The surface this binder covers is made of several strands, the loops beside them and one face of a helix, with aromatic side chains lying among charged ones. It belongs to a nuclease-related domain-containing protein from Bacillales.

The target sequence is: MVVSPYGIFVIETKNYYGEIKGTRKDNQWSVSNRFKMYNPIMQNYGHIKALEALLPAQSNLKFISMVSFTMRCRFSIDPELRKIQSDELIVYDVELSEFINRKLLRLKAESAPEMSTEKVASIYETIRQANIEDLTVRRQHVEKIRSK

The starting design is a 71-residue minibinder: QSVTLRATYRGGEIDVEPVPELEPDVDILWEQRGNRVTIELSRRGRTVRVTLEFDPDRDDEKIVTVSDLFN

Modelled complex:
Amino acid sequence: MVVSPYGIFVIETKNYYGEIKGTRKDNQWSVSNRFKMYNPIMQNYGHIKALEALLPAQSNLKFISMVSFTMRCRFSIDPELRKIQSDELIVYDVELSEFINRKLLRLKAESAPEMSTEKVASIYETIRQANIEDLTVRRQHVEKIRSK
Amino acid sequence: QSVTLRATYRGGEIDVEPVPELEPDVDILWEQRGNRVTIELSRRGRTVRVTLEFDPDRDDEKIVTVSDLFN
């Protein structure tokens, strides 16, 4: 995840190989014409909704969804998911930094509202603290299961 | 931590999805072979596999909970 003055990049990483087929609206995508995967855009949208619920005092935040695959993949996907205009992007891992930089420049050029350094730090700290609390709950749950 | 999945066999096709749909911190991959499906769940480099078998002559739904994803 990357928190910037112009938006929050929510990044999911997939370690698969072969042909990746799917559209934005499919419930499942094809991997190597043998396997199916839950639509990674829908999965990452779920992460974004959780973050929005975490940050209610900071409405109108801009989110950019990115799903990153290794160079062992070949995309046969909706071409709009490869265009910098989209807020939902599918990228190769070697392109990730370039796409983030290009998206930031585009958002700045579109006169997106710029968040202050203090607001950016506050958002980042809120997300970081929630991740710590979530890990604590997960550890407690695992202990209860093992005690049975 | 547990992951709950809904596997639906309908018209010869098996679909798999998380329940609830907004708990997506696990990679879900599956391969169907006839009326059988092998579901692979992955998180932080760890993998769990579950195999389900449906009656080939009947549409059906199975709810599966997998609890040891962190081991």

All structures and binding effects described here are predicted by computation, and none has been measured in a laboratory. Each mutant is made from the best design so far, called the parent, and compared with it.

What does P24→A do? This binder loop proline rests against H47 on the target's helix. The mutation is expected to make no real difference, so the parent stays. Alanine only grazes target Q43 and H47, while binder E17 gains contact with target Y38. The proline ring appears dispensable here.

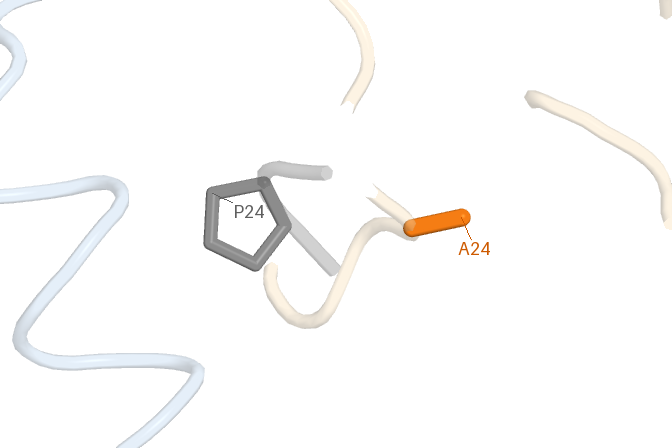
P24→A is shown with the old side chain gray and the new one orange, and with no target residue, blue in other close-ups, near enough to draw. Each close-up shows one of several predicted models, with close polar atoms joined by dashes; the text follows the consensus of the predictions, so the two can differ.

How does L29→M fare? The leucine, on the binder's third strand, touches target Y16, V31, F35 and M37. Methionine is expected to help, and this mutant becomes the parent. The binder shifts, M29 keeps only Y16 and F35, and the backbone of binder D25 gains a hydrogen bond to target E12. A flexible, unbranched side chain may settle more easily against these aromatic rings.

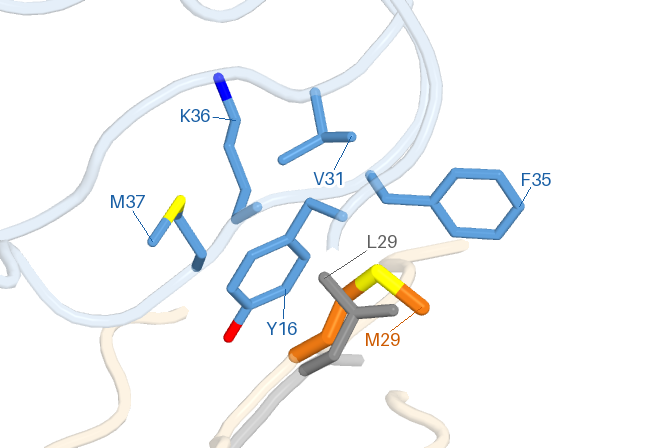
L29→M is shown with target Y16, V31, F35, K36 and M37.

What about P24→L, which replaces the loop proline lying against target H47? It is expected to be about neutral and is not kept. Leucine merely brushes target Q43 and H47, and binder D25 loses its backbone bond to target E12. The extra bulk seems to find little to hold in this parent.

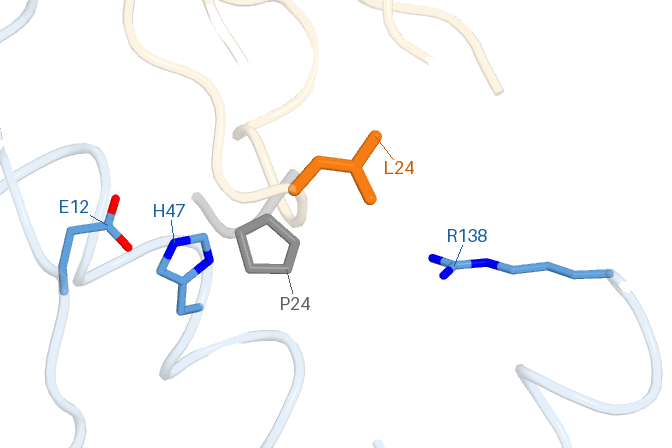
P24→L is shown with target E12, H47 and R138.

What happens with D25→R? This loop aspartate bonds to target E12 through its backbone, with their negative charges close together. Reversing the charge is expected neither to help nor to hurt, and aspartate stays. In a shifted pose, arginine forms a salt bridge with target E12, lies against E12 and H47, and hydrogen-bonds to the backbone of target I11. These contacts look favorable and do not explain the lack of gain.

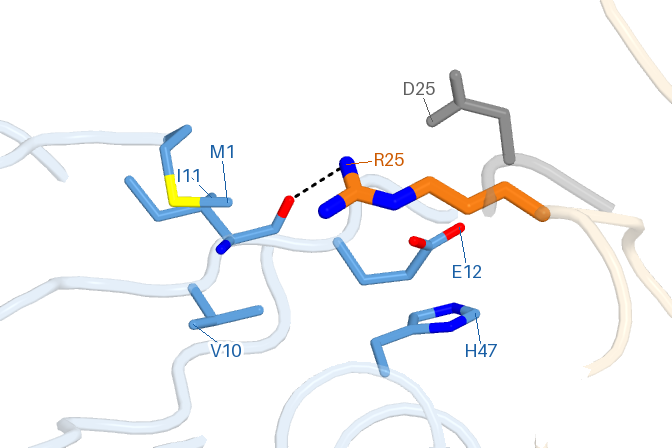
D25→R is shown with target M1, V10, I11, E12 and H47.

What is the effect of E31→I? The glutamate, on the third strand, lies against target R34 and F35 and forms a salt bridge with R34. Isoleucine is expected to hurt badly and is dropped. The mutant cannot be placed reliably on the target, so its contacts are unknown, but losing the charge pair is a plausible cause.

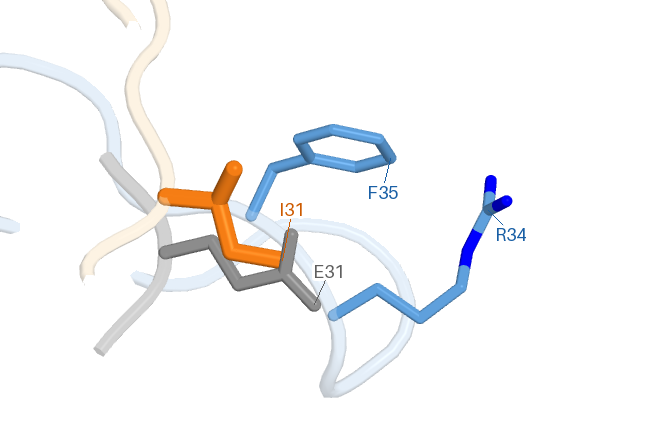
E31→I is shown with target R34 and F35.

How does E23→L compare? This loop glutamate meets the target through a backbone hydrogen bond to Q43. The mutation is expected to help and is carried forward. Leucine makes the same bond, so the contacts do not account for the gain. It may alter the shape the loop prefers.

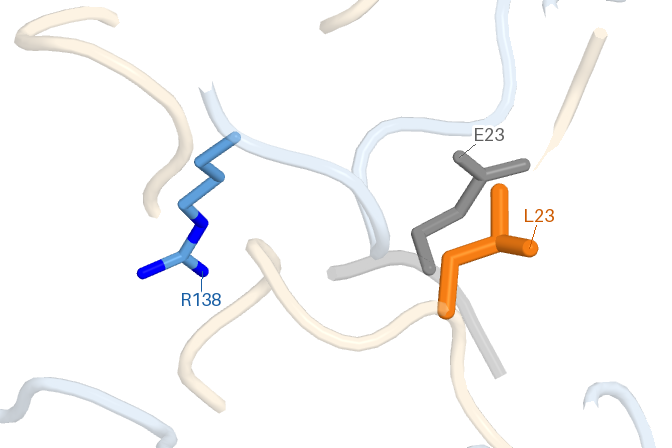
E23→L is shown with target R138.

What follows from E31→A, which shortens the glutamate that pairs with target R34 and touches F35? It is expected to hurt a great deal, and the parent stands. Alanine still touches F35 but loses R34. As the binder moves, its I28 stops packing against target Y38 and its P24 meets target R138. The missing salt bridge may help hold the strand in position.

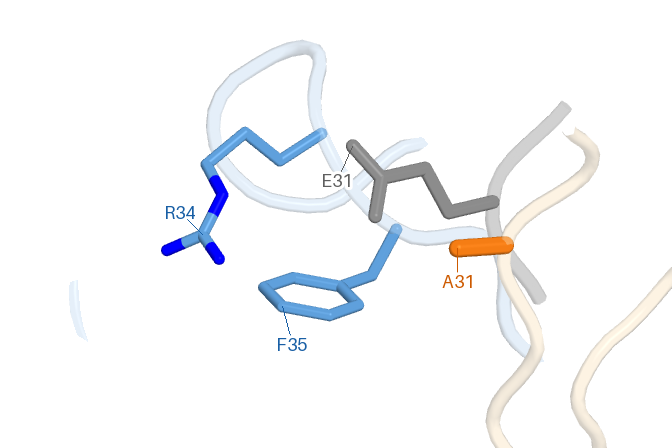
E31→A is shown with target R34 and F35.

What does L22→K bring? In the parent, this loop leucine leans on Q43 of the target's helix. Lysine is expected to hurt severely and is not kept. It finds no lasting contact, and the pose changes. Binder L23 now touches target G46 but loses its backbone bond to Q43, and binder P24 leaves target H47. A nonpolar side chain at position 22 may anchor the loop.

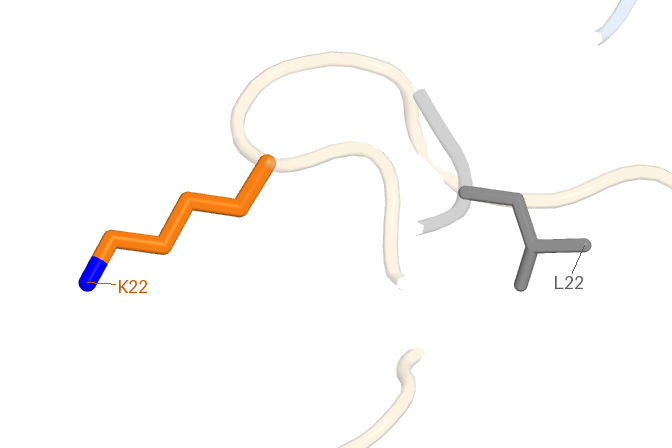
L22→K is shown with no target residue near enough to draw.

And L22→D, which puts an acid in place of the leucine touching target Q43? This is expected to hurt greatly, so leucine remains. Aspartate has no stable partner, and the shifted binder loses the bond from L23 to target Q43, along with the packing of P24 against target H47 and of I28 against target Y38. Since both charges fare poorly, lost hydrophobic packing is the likely common cause.

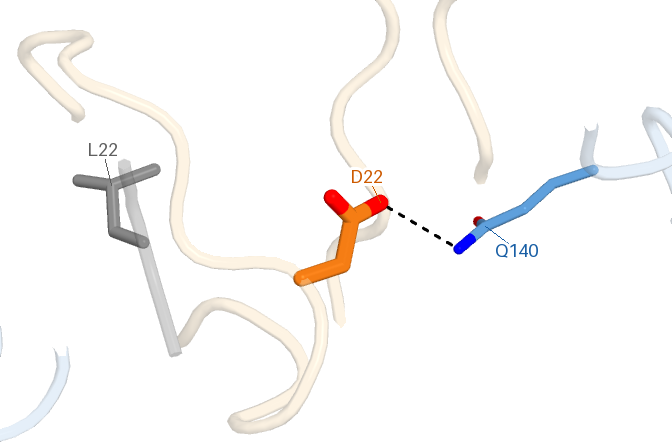
L22→D is shown with target Q140.

What comes of W30→V? This third-strand tryptophan spreads across target Q28, K36, M37 and Y38, and its backbone pairs with that of K36. Valine is expected to hurt badly and is discarded. No dependable binding pose emerges. Valine suits strands, but is probably too small to cover the same surface.

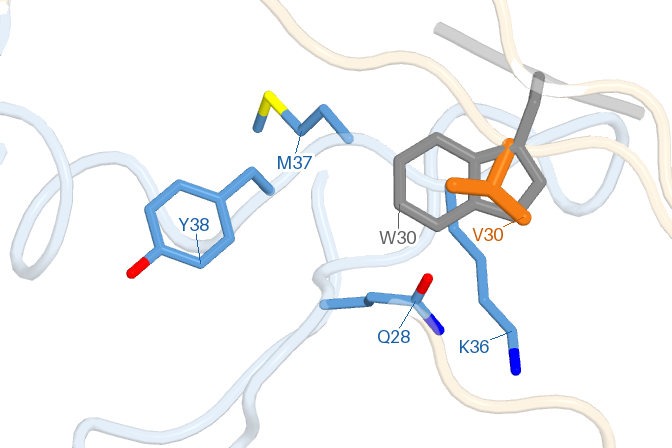
W30→V is shown with target Q28, K36, M37 and Y38.

How does E31→R turn out? It reverses the charge of the residue that touches target F35 and forms a salt bridge with R34. The mutation is expected to hurt, and glutamate stays. Arginine keeps the F35 contact but brings a positive charge near R34. Every replacement tried here removes the acid, which probably explains the losses, though the contacts do not show why arginine costs less than alanine or isoleucine.

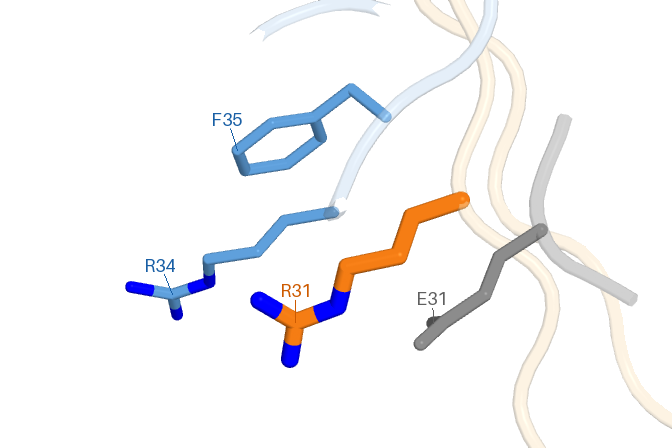
E31→R is shown with target R34 and F35.

What does D27→W change? The aspartate, early in the third strand, forms a salt bridge with target K14 and rests against Y16. Tryptophan is expected to hurt severely and is not adopted. Where the mutant would sit is uncertain. The large neutral ring cannot pair with lysine's charge as an acid does, and it may crowd the site.

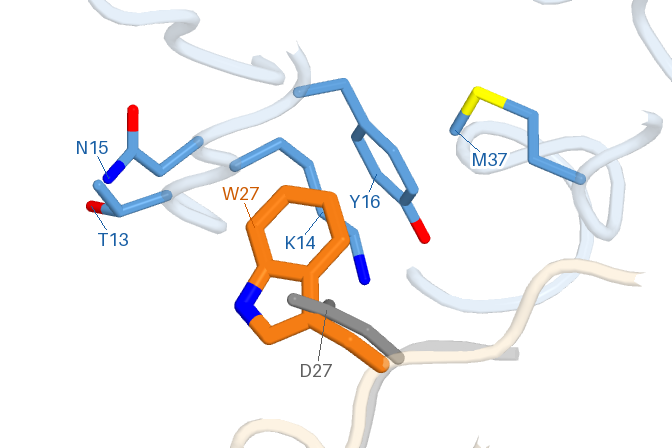
D27→W is shown with target T13, K14, N15, Y16 and M37.

What about D27→S, at the same aspartate beside target K14 and Y16? Serine is expected to hurt, though less than tryptophan, and the parent is unchanged. It hydrogen-bonds to K14 but gives up the salt bridge and the Y16 contact. A small polar group seems to do only part of the acid's job.

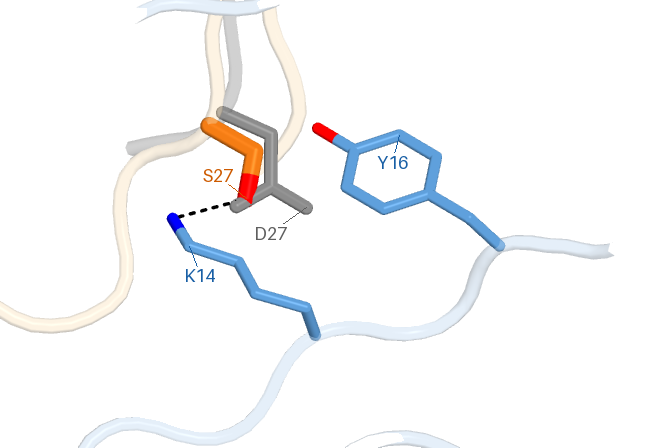
D27→S is shown with target K14 and Y16.

How does W30→A fare? It removes the rings that cover target Q28, K36, M37 and Y38. The mutation is expected to hurt greatly, so tryptophan is retained. As with valine, no trustworthy pose is found. Both replacements could in principle make the backbone bond to K36, which suggests that the broad side chain itself matters.

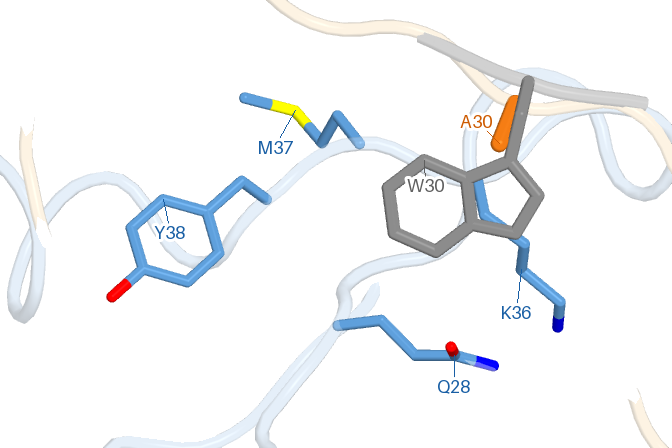
W30→A is shown with target Q28, K36, M37 and Y38.

What does P24→L do in the present parent, where the proline still lies against target H47? This time it is expected to help, and it is carried forward. The binder shifts and leucine contacts target H47 and E133. New backbone hydrogen bonds run from binder L23 to target H47 and from binder I28 to target Y16. Only E23→L separates this parent from the one in which P24→L is neutral, so that neighbor may let the loop settle differently.

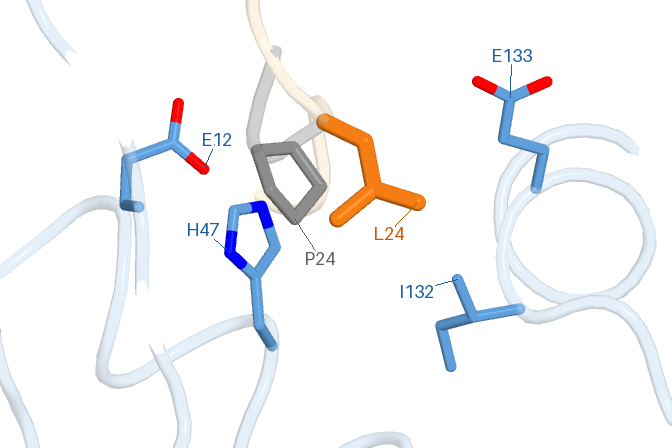
P24→L is shown with target E12, H47, I132 and E133.

What happens with L22→F? In the current pose, this loop leucine rests on target H47. Phenylalanine is expected to help, and the mutant becomes the parent. The pose adjusts, with H47 still the partner. An aromatic ring may fit better against histidine while keeping the nonpolar character that lysine and aspartate lack.

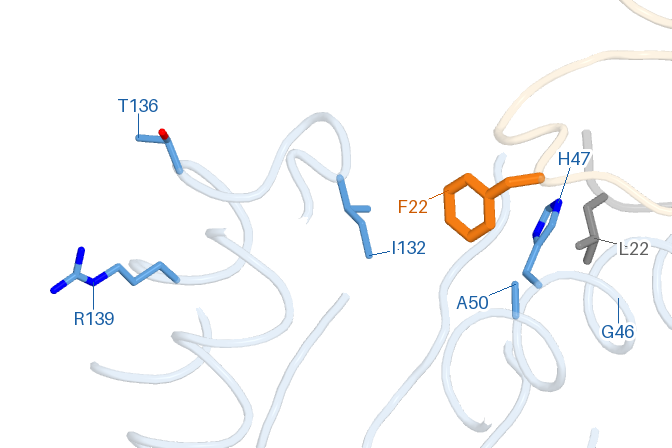
L22→F is shown with target G46, H47, A50, I132, T136 and R139.

What is the effect of D27→P? The aspartate now touches target K14 and Y16, pairs with the charge of K14 and hydrogen-bonds to the backbone of target N15. Proline is expected to hurt badly and is dropped. The mutant has no reliable placement. Like the other replacements here, proline removes the acid, and its ring may also distort the strand.

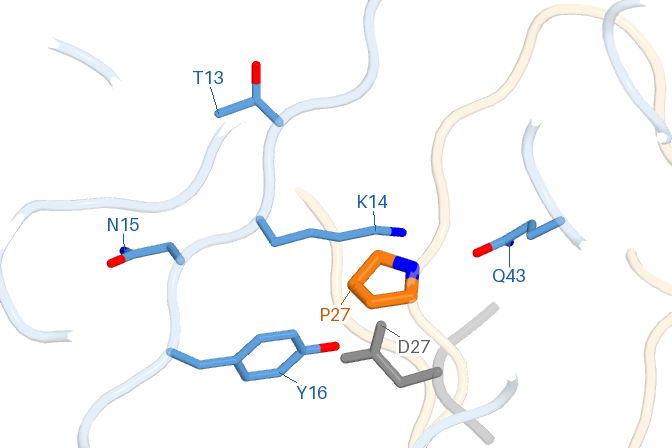
D27→P is shown with target T13, K14, N15, Y16 and Q43.

How does D25→E compare? Besides its backbone bond to target E12, this loop aspartate now nestles against target T13 and hydrogen-bonds to its side chain and backbone. The longer acid is expected to hurt and is not kept. Only the bond to E12 survives. The charge is unchanged, so reach probably matters in this pose. The neutral result for arginine comes from an earlier parent without the T13 contacts.

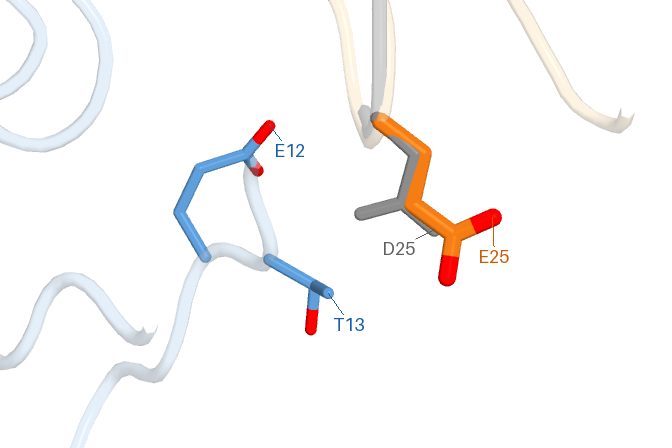
D25→E is shown with target E12 and T13.

What comes of P18→A? This proline, on the binder's second strand, lies against target Y38. Alanine is expected to hurt a great deal, and proline stays. In a shifted pose, the backbones of binder A18 and V16 bond to Y38, binder D15 bonds to target Q28, and the backbone of binder E21 bonds to target Q43. However, binder E17 leaves Y38, and binder L23 loses its bonds to target Q43 and H47. The new hydrogen bonds apparently cannot replace the fit that proline supports.

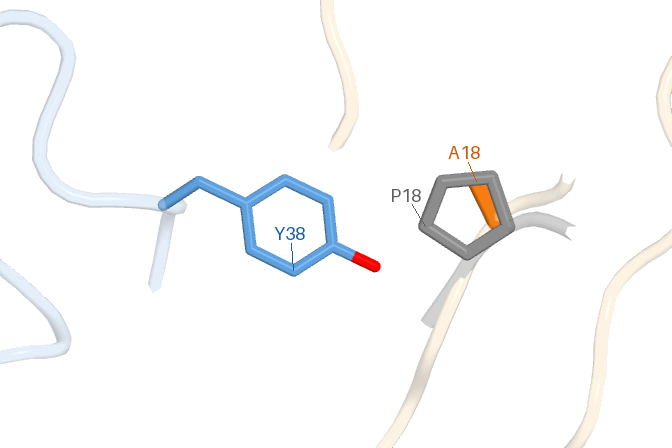
P18→A is shown with target Y38.

The best design overall carries L22→F/E23→L/P24→L/L29→M. It is predicted to bind far better than the starting design, and its interface is modelled with confidence.

Its sequence is: QSVTLRATYRGGEIDVEPVPEFLLDVDIMWEQRGNRVTIELSRRGRTVRVTLEFDPDRDDEKIVTVSDLFN

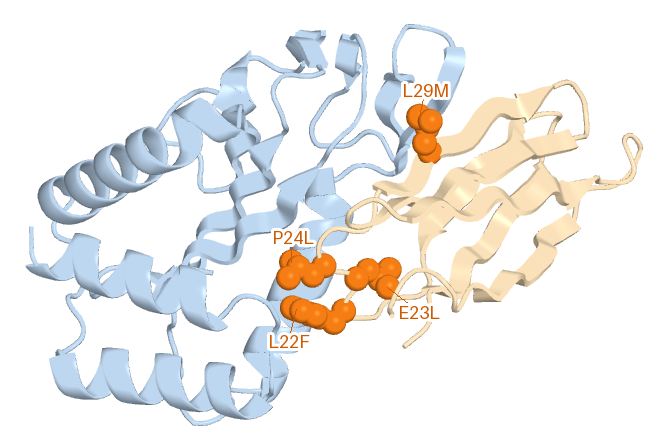
The whole final complex is shown with the target pale blue, the binder pale orange and the side chains that differ from the start as orange spheres.

What does this target want from a binder? The predictions favor a strand that pairs with the target's backbone, through binder I28 to target Y38 and binder W30 to target K36. Along it, they favor aspartate at 27 for target K14, flexible methionine at 29 for target Y16 and F35, broad tryptophan at 30, and glutamate at 31 for target R34. On the binder's second strand, they favor proline at 18 against target Y38.

In the binder's loop, the predictions prefer phenylalanine at 22 against target H47, leucines at 23 and 24 together, and a short aspartate at 25 beside target T13. They disfavor a charge at 22, loss of the acid at 27 or 31, a small side chain at 30, glutamate at 25 and alanine at 18. Added contacts do not always improve predicted binding, and a mutation that is neutral in one parent can be favored once its neighbor changes.